Mutating a nanobody against a DUF1857 family protein

The target was a DUF1857 family protein from Streptomycetaceae: MQINVTEPVNDPSRPGQYVVTRAELWAGLLSKAEYAVPFVAGMTDCTVLERRPDGLVREVVVRGERIREDVVFQEGRRVSFHRQDARATWVIHNEIGEDEAGGLTLTFASEVEFHGPAADAGHDDEAVARMRAGTRQVVRNTLDVIRERVAARIAESEPEPVR

The starting nanobody, numbered sequentially along its chain, was: QVQLVESGGGLVQAGGSLRLSCAASGFTISTYNSAWYRQAPGKEREWVAAITPSRGTPRYADSVKGRFTISRDNAKNTVYLQMNSLKPEDTAVYYCNVFTLDPLGYLYDYWGQGTQVTVSA

The predicted pose of the binder on its target:
């Protein structure tokens, strides 16, 4: 099963909205890789087990299940999550890109290979359509968390108006 | 409140039939992959049958092909296992399982409590 969803990071039709930079988006994706609980419904723990210059190994708890993930960084461009268990192998990329107008984009690209008793699980067209729609909402939620953090950081650095 | 509740187990003579039911509450079962597993005393749990979401494509372990039928009733939010031509080697605790992926690829994975099936010679 393969799912690819791209969303714009900024909306040029909305004046007054803070413009998220590539560096800020990247810092947000790295923050999610180190501690994903604020970004992921049903996640109750996210612990880094090992750090490397180009990635990390973490263990997360999602709906009571403990899952080990190998995370790989391509600096300023992509964070990739690798998982494996008895029923499936997963690779999920969070990738920064640009549209034809040079506008910043975020893509979540997922590749899931089901195996064993689950071998046919991922080939249902309606299941794929639901997964794509859900993935779009997850990309949007991820961007919302990043925008809120950037806005809060800016508010802390601005002097208060004189009365 | 997610629940799977199995029923329909019991004691039956060889050659007989049983119908197992797995009633789901708190979620829509037709959006999940559904399966039956079984575990005999002193053995590992083994897969018996599966049915895909939406399309409802069935699959079976070789040991039960032609004798067992998995089906789903979406209006009752229930998965069934019709077991015909039962043999003593079908004696086990039968478990209902459902799973699906969330949009980040993490599993929703639920198991029933199990129902005993005993097939006497």
């Amino acid at each position: 099963m393969q799912i690819n969803v791209t969303e714009p990071v900024n909306d040029p039709s909305r004046p007054g909205q803070y413009v998220v930079t590539r560096a800020e988006l990247w810092a947000g994706l790295l923050s999610k890789a180190e501690y994903a609980v604020p970004f992921v419904a049903g996640m109750t723990d996210c612990t880094v087990l090992e750090r490397r210059p180009d990635g990390l190994v973490r263990e997360v708890v999602v709906r009571g299940e403990r899952i080990r993930e190998d995370v790989v960084f391509q600096e300023g461009r992509r964070v990739s999550f690798h998982r494996q268990d008895a029923r499936a192998t997963w690779v999920i990329h969070n990738e920064i890109g640009e549209d034809e107008a040079g506008g910043l984009t975020l893509t979540f690209a997922s590749e899931v290979e089901f195996h064993g008793p689950a071998a046919d699980a991922g080939h249902d067209d309606e299941a794929v359509a639901r997964m794509r729609a859900g993935t779009r909402q997850v990309v949007r939620n991820t961007l919302d968390v990043i925008r809120e953090r950037v806005a809060a950081r800016i508010a802390e650095s601005e002097p208060e108006p004189v009365r | 409140q997610v629940q799977l509740v199995e029923s329909g187990g019991g004691l039956v003579q060889a050659g007989g039939s049983l119908r197992l039911s797995c009633a789901a509450s708190g979620f829509t079962i037709s959006t999940y992959n559904s399966a039956w597993y079984r575990q005999a005393p002193g053995k590992e749990r083994e897969w018996v049958a599966a049915i895909t979401p939406s399309r409802g494509t069935p699959r079976y372990a070789d040991s039960v092909k032609g004798r067992f039928t998995i089906s789903r009733d979406n209006a009752k939010n229930t998965v069934y296992l019709q077991m015909n031509s039962l043999k003593p080697e079908d004696t086990a605790v039968y478990y209902c399982n459902v799973f699906t992926l969330d949009p980040l690829g993490y599993l929703y994975d639920y198991w029933g409590q199990g129902t005993q099936v005993t097939v006497s010679a």

Every structure and binding outcome described here was computed rather than measured.

The first variant, T52Q/P103L, was predicted to diminish binding sharply. In the starting design, Thr52 of CDR2 lay against the target's Asp120, and Pro103 of CDR3 rested on a target helix at Gly134, Thr135 and Val138. The model could not place the variant reliably. Losing proline's rigidity may have unsettled the loop, or either larger side chain may have fitted poorly.

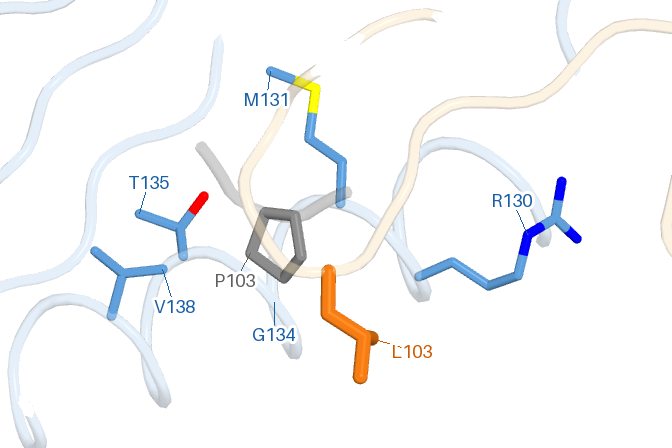
P103L beside Gly134, Thr135 and Val138, with the old side chain in gray, the new one in orange and target residues in blue. Dashes in these pictures mark polar contacts in a single prediction; the discussion ignores those that don't recur across predictions.

With T31Y/A50Y/Y106W, predicted binding was essentially unchanged. Tyr31 in CDR1 touched the target's Arg130 as threonine had, while Tyr50 in CDR2 reached its Ala118 and hydrogen-bonded to its Asp120. In CDR3, Trp106 still occupied the target pocket lined by Met43, Val60, Val62 and Ile67, but lost tyrosine's hydrogen bonds to Arg58, Glu69 and Arg83. Gains and losses may have cancelled, and the starting design remained the parent, the base for further mutations.

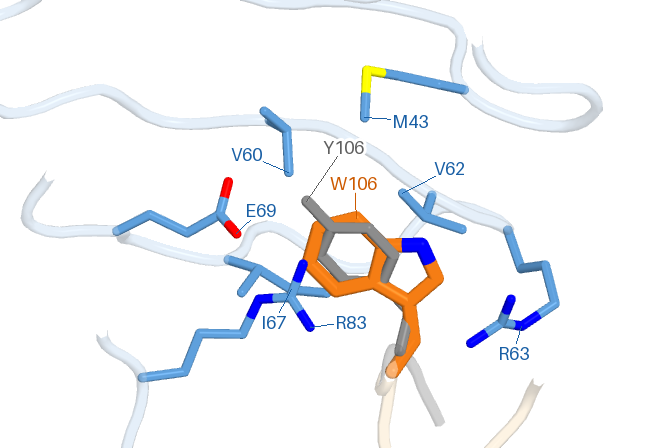
Y106W among the target's Met43, Val60, Val62, Ile67, Glu69 and Arg83.

L104H/Y108F/D109E, all in CDR3, also left predicted binding about level. His104 kept leucine's contacts with the target's Val40 and Val138 and the backbone hydrogen bond to its Arg83, though it no longer reached its Phe108. The binder's Phe108 lay against the target's Arg63 without needing a hydroxyl, and Glu109 preserved the salt bridge to the target's Arg87.

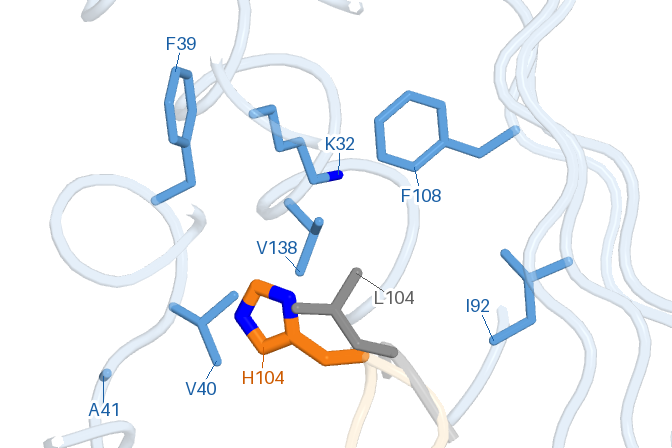
L104H near the target's Val40, Phe108 and Val138.

The CDR3 pair N97D/G105I was far less likely to bind, by the model, and yielded no trustworthy complex. Asn97 had only grazed the target's Arg87, whereas the backbone of Gly105 had hydrogen-bonded to the target's Trp90. Glycine permits tight turns and close approaches that branched isoleucine does not, making G105I a plausible cause, although it was not tested alone.

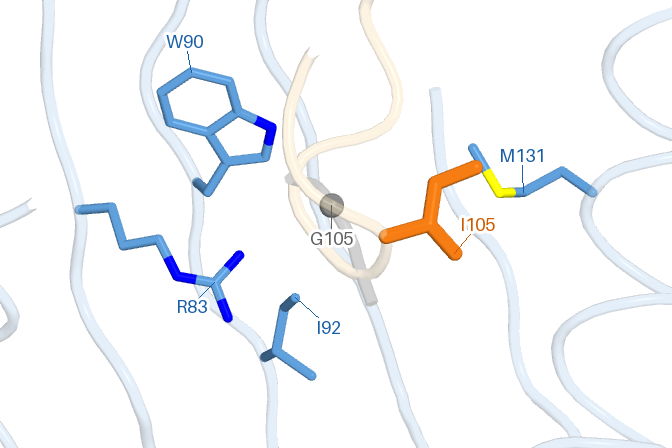
G105I laid onto the parent's pose, near the target's Arg83, Trp90, Ile92 and Met131.

A50I/F99W was predicted to boost binding and became the parent. In CDR2, Ile50 made firm contact with the target's Pro117, which alanine had scarcely reached. In CDR3, Phe99 had touched the target's Ala118, and the broader Trp99 ring extended to Arg87 and Phe114 as well. Both mutations plausibly helped by covering more nonpolar surface.

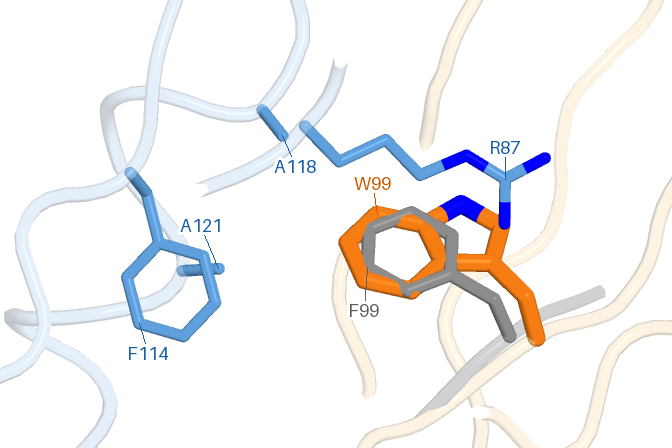
F99W with the target's Arg87, Phe114, Ala118 and Ala121.

Adding P53R/L107M made little difference to predicted binding, and the pair was not kept. Arg53 in CDR2 replaced a marginal proline contact with salt bridges to the target's Asp124 and Glu126, but also came near its positively charged Arg130, which may have offset them. Met107 in CDR3 retained the backbone hydrogen bond to the target's Arg63 and touched its Trp90.

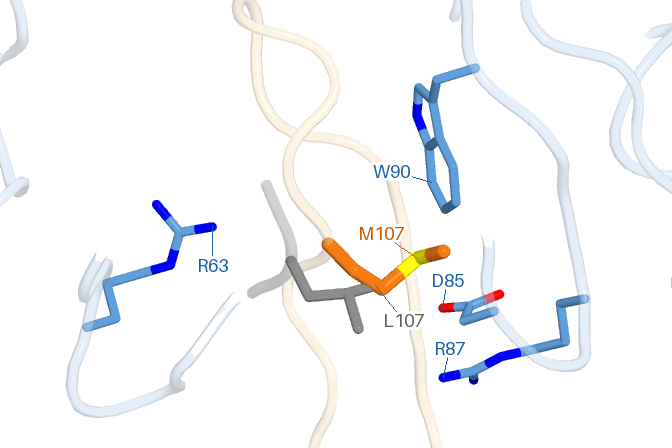
L107M with the target's Arg63, Asp85, Arg87 and Trp90.

Predicted binding fell steeply with R59Y/W99D, for which the model found no dependable arrangement. Arg59 in CDR2 had formed a salt bridge with the target's Asp120 and a hydrogen bond to its Pro117 backbone. Tyrosine removed that positive charge, while Asp99 put a small acid where a large ring had covered the target's Phe114 and Ala118. Either loss could have been decisive.

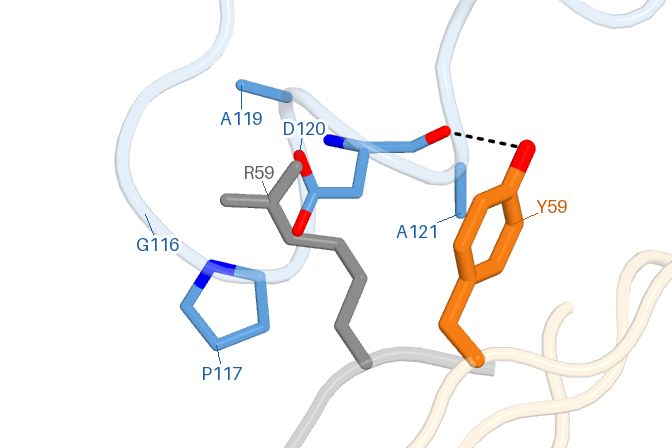
R59Y near the target's Pro117 and Asp120.

I29F/L104N improved predicted binding and was carried forward. Position 29 in CDR1 had no consistent target contact before or after. Asn104, like leucine, touched the target's Val40 and Val138 and bonded through its backbone to Arg83. Elsewhere, the binder's Asn97 gained a hydrogen bond to the target's Arg87, and Trp99 reached the target's Ala121. The mutated residues' own contacts did not explain the gain.

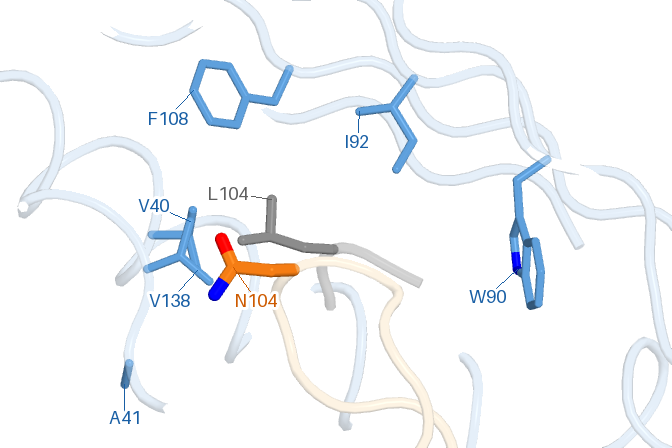
L104N near the target's Val40 and Val138.

T31H/D109G left predicted binding much as it was, and the parent stayed. His31 still leaned on the target's Arg130, though without the backbone hydrogen bond seen in the parent. Gly109 gave up the salt bridge to the target's Arg87 altogether. That bridge appeared dispensable here, although new CDR2 contacts may have compensated.

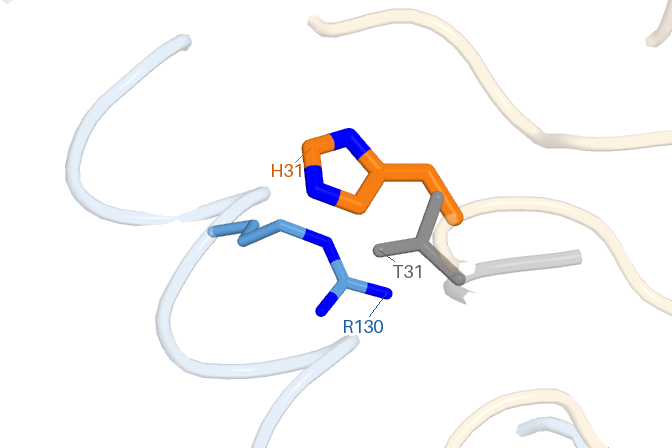
T31H beside the target's Arg130.

L107R/Y108F was predicted to diminish binding greatly. Leu107 had rested against the target's Trp90. Arginine lost that contact and formed salt bridges with the target's Glu65 and Asp85, but brought its charge close to the target's Arg87. Phe108 kept its contact with the target's Arg63 and had been tolerated earlier, so suspicion fell on Arg107, perhaps through repulsion and the loss of a nonpolar side chain.

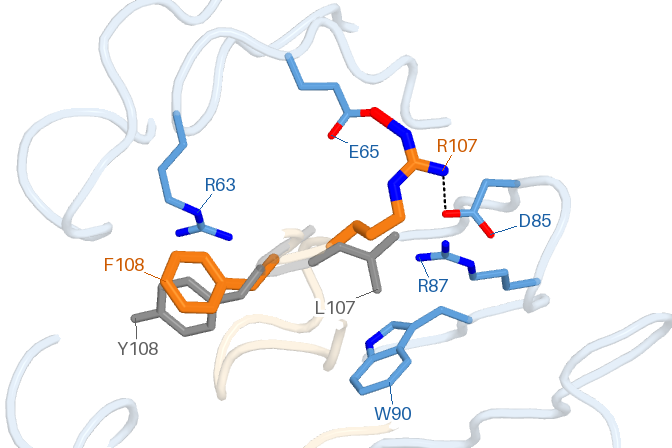
L107R/Y108F with the target's Arg63, Glu65, Asp85, Arg87 and Trp90.

T31W/Y108I/D109E was more likely to bind, by the model, and took over as the parent. The three positions kept their target partners: Trp31 met Arg130, Ile108 met Arg63, and Glu109 paired with Arg87. In CDR2, Thr52 and the Arg55 backbone gained hydrogen bonds to the target's Asp124. A broad ring against arginine or a better-seated CDR2 might have helped, but no single mutation could be credited.

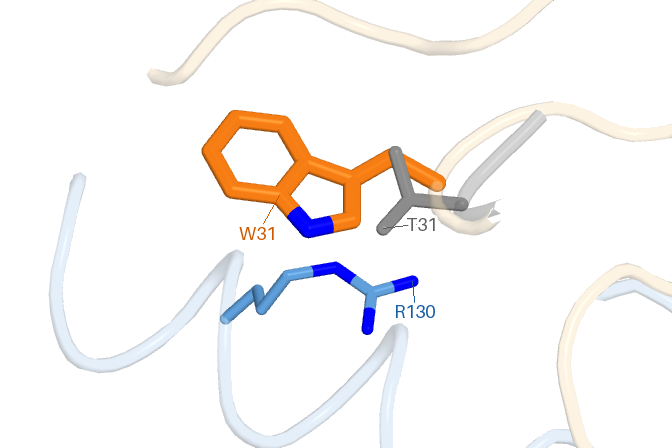
T31W beside the target's Arg130.

With G56Q/D102F/N104D, predicted binding was heavily reduced. Gln56 in CDR2 lost glycine's faint contact with the target's Asp124. In CDR3, Phe102 still touched the target's Arg63 but could not form aspartate's salt bridge. Asp104 paired with that arginine instead, losing the contact with the target's Val138 and the backbone bond to its Arg83. Moving the negative charge may have pulled the loop out of position.

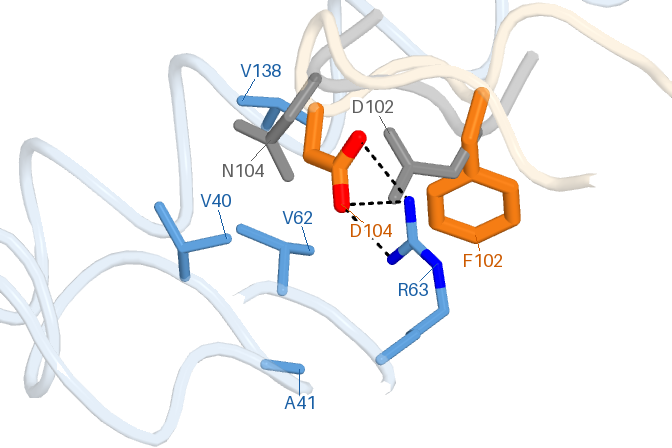
N104D and D102F near the target's Val40, Arg63 and Val138.

R55W/E109D reduced predicted binding. Arg55 in CDR2 had hydrogen-bonded to the target's His123 backbone, engaged Asp124 and formed a salt bridge with Asp125, whereas tryptophan made no lasting contact. Asp109 kept the bridge to the target's Arg87, so the likelier cause was removing an arginine well matched to this acidic stretch.

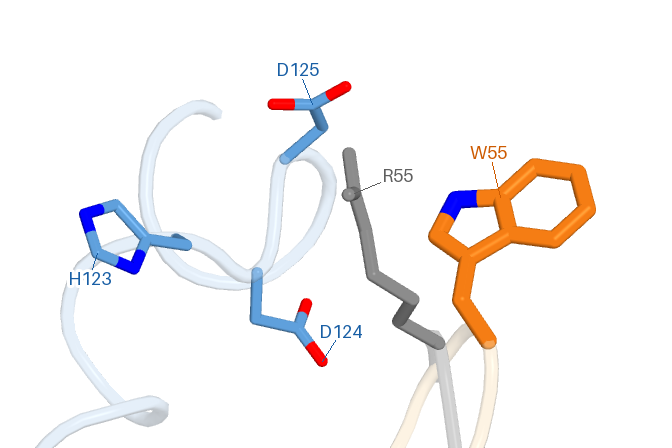
R55W near the target's His123, Asp124 and Asp125.

The model judged S30R/L101T/L107R much less likely to bind. Arg30 in CDR1 gained a salt bridge to the target's Glu126. In CDR3, however, Leu101 had nestled among the target's Trp90, Phe114 and Met131, a hydrophobic patch that the smaller, polar threonine hardly reached. Arg107 again paired with the target's Asp85 while sitting near its Arg87. Both CDR3 mutations were plausible liabilities.

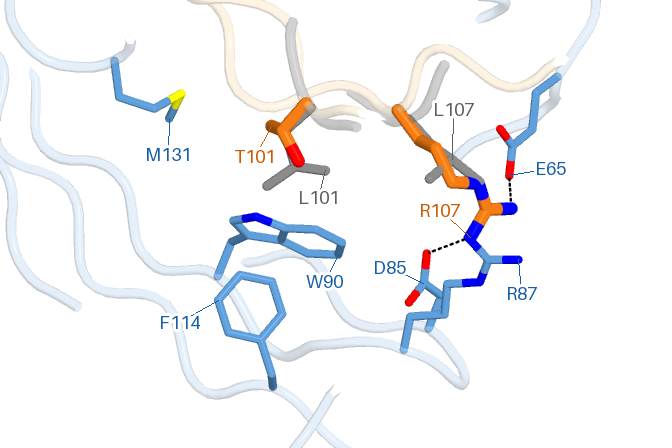
L107R and L101T with the target's Asp85, Arg87, Trp90, Phe114 and Met131.

L101V/Y106G brought a large drop in predicted binding. Val101 kept leucine's contacts with the target's Trp90, Phe114 and Met131. Gly106, with no side chain, vacated the target pocket around Met43, Val60, Val62 and Ile67 and lost the hydrogen bonds to Glu69 and Arg83. Since tryptophan had been tolerated there, emptying the pocket was the most likely explanation.

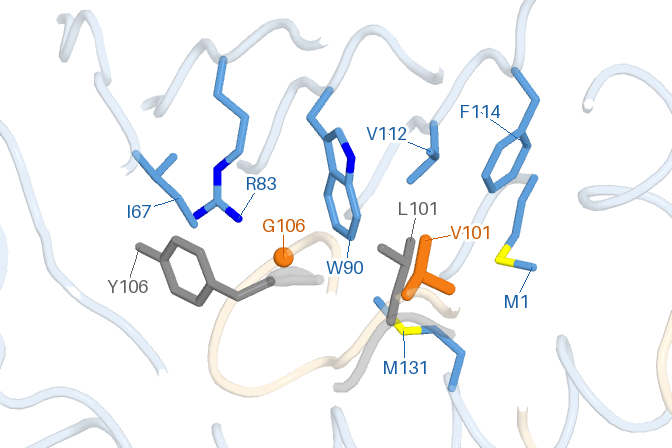
Y106G and L101V with the target's Ile67, Arg83, Trp90, Phe114 and Met131.

P53E/N104L was predicted to diminish binding. Glu53 touched the target's Ala127 instead of its Asp124, and neighbouring Thr52 and Ser54 lost hydrogen bonds to that aspartate. An extra negative charge probably suited this acidic region poorly. Restoring Leu104 added contact with the target's Phe108, but its effect could not be separated from that of Glu53.

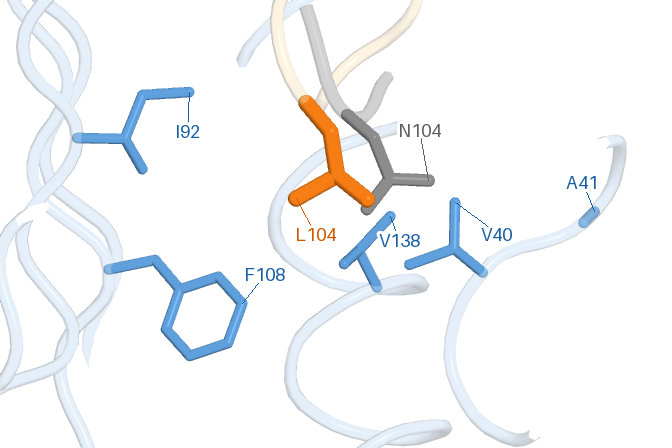
N104L near the target's Val40, Phe108 and Val138.

The best design overall carried I29F/T31W/A50I/F99W/L104N/Y108I/D109E. It was far more likely to bind than the starting nanobody, by the model, and its interface was predicted with confidence.

Its sequence was: QVQLVESGGGLVQAGGSLRLSCAASGFTFSWYNSAWYRQAPGKEREWVAIITPSRGTPRYADSVKGRFTISRDNAKNTVYLQMNSLKPEDTAVYYCNVWTLDPNGYLIEYWGQGTQVTVSA

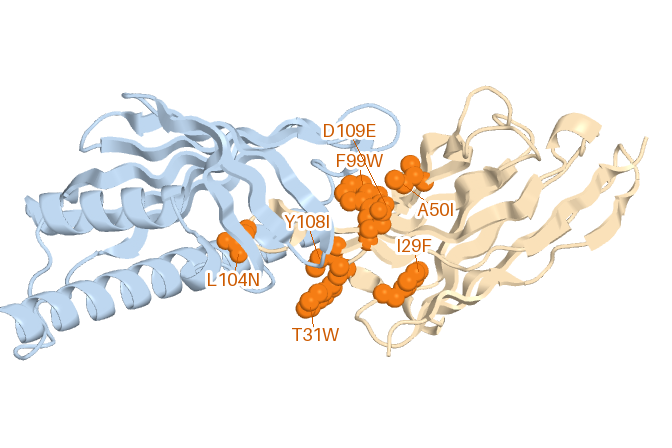
The final complex, with the target in pale blue, the binder in pale orange and side chains that differ from the start as orange spheres.

The predictions favored a binder anchored by CDR3, though every variant combined mutations and single-position preferences remained inferences. Position 106 called for a large aromatic in the target's Met43/Val60/Val62/Ile67 pocket, with tyrosine also bonding to Glu69 and Arg83. Leucine suited position 101 against the target's Trp90, Phe114 and Met131, and tryptophan suited 99 over its Phe114 and Ala118. The loop fared best keeping Asp102 for the target's Arg63, along with Pro103, Gly105, a neutral residue such as asparagine at 104 and a nonpolar one at 107.

In CDR2, the model favored Ile50 against the target's Pro117, hydrogen bonding from Thr52 and Ser54 to its Asp124, and arginines at 55 and 59 for its Asp125 and Asp120. Binder positions 31, 108 and 109 were more permissive. The predictions argued against arginine at 107, acids at 53, 99 or 104, bulk at 105, and small or polar replacements for the hydrophobic anchors. Extra salt bridges did not by themselves improve predicted binding, and the favored design kept its nonpolar contacts filled and its existing charge pairs intact.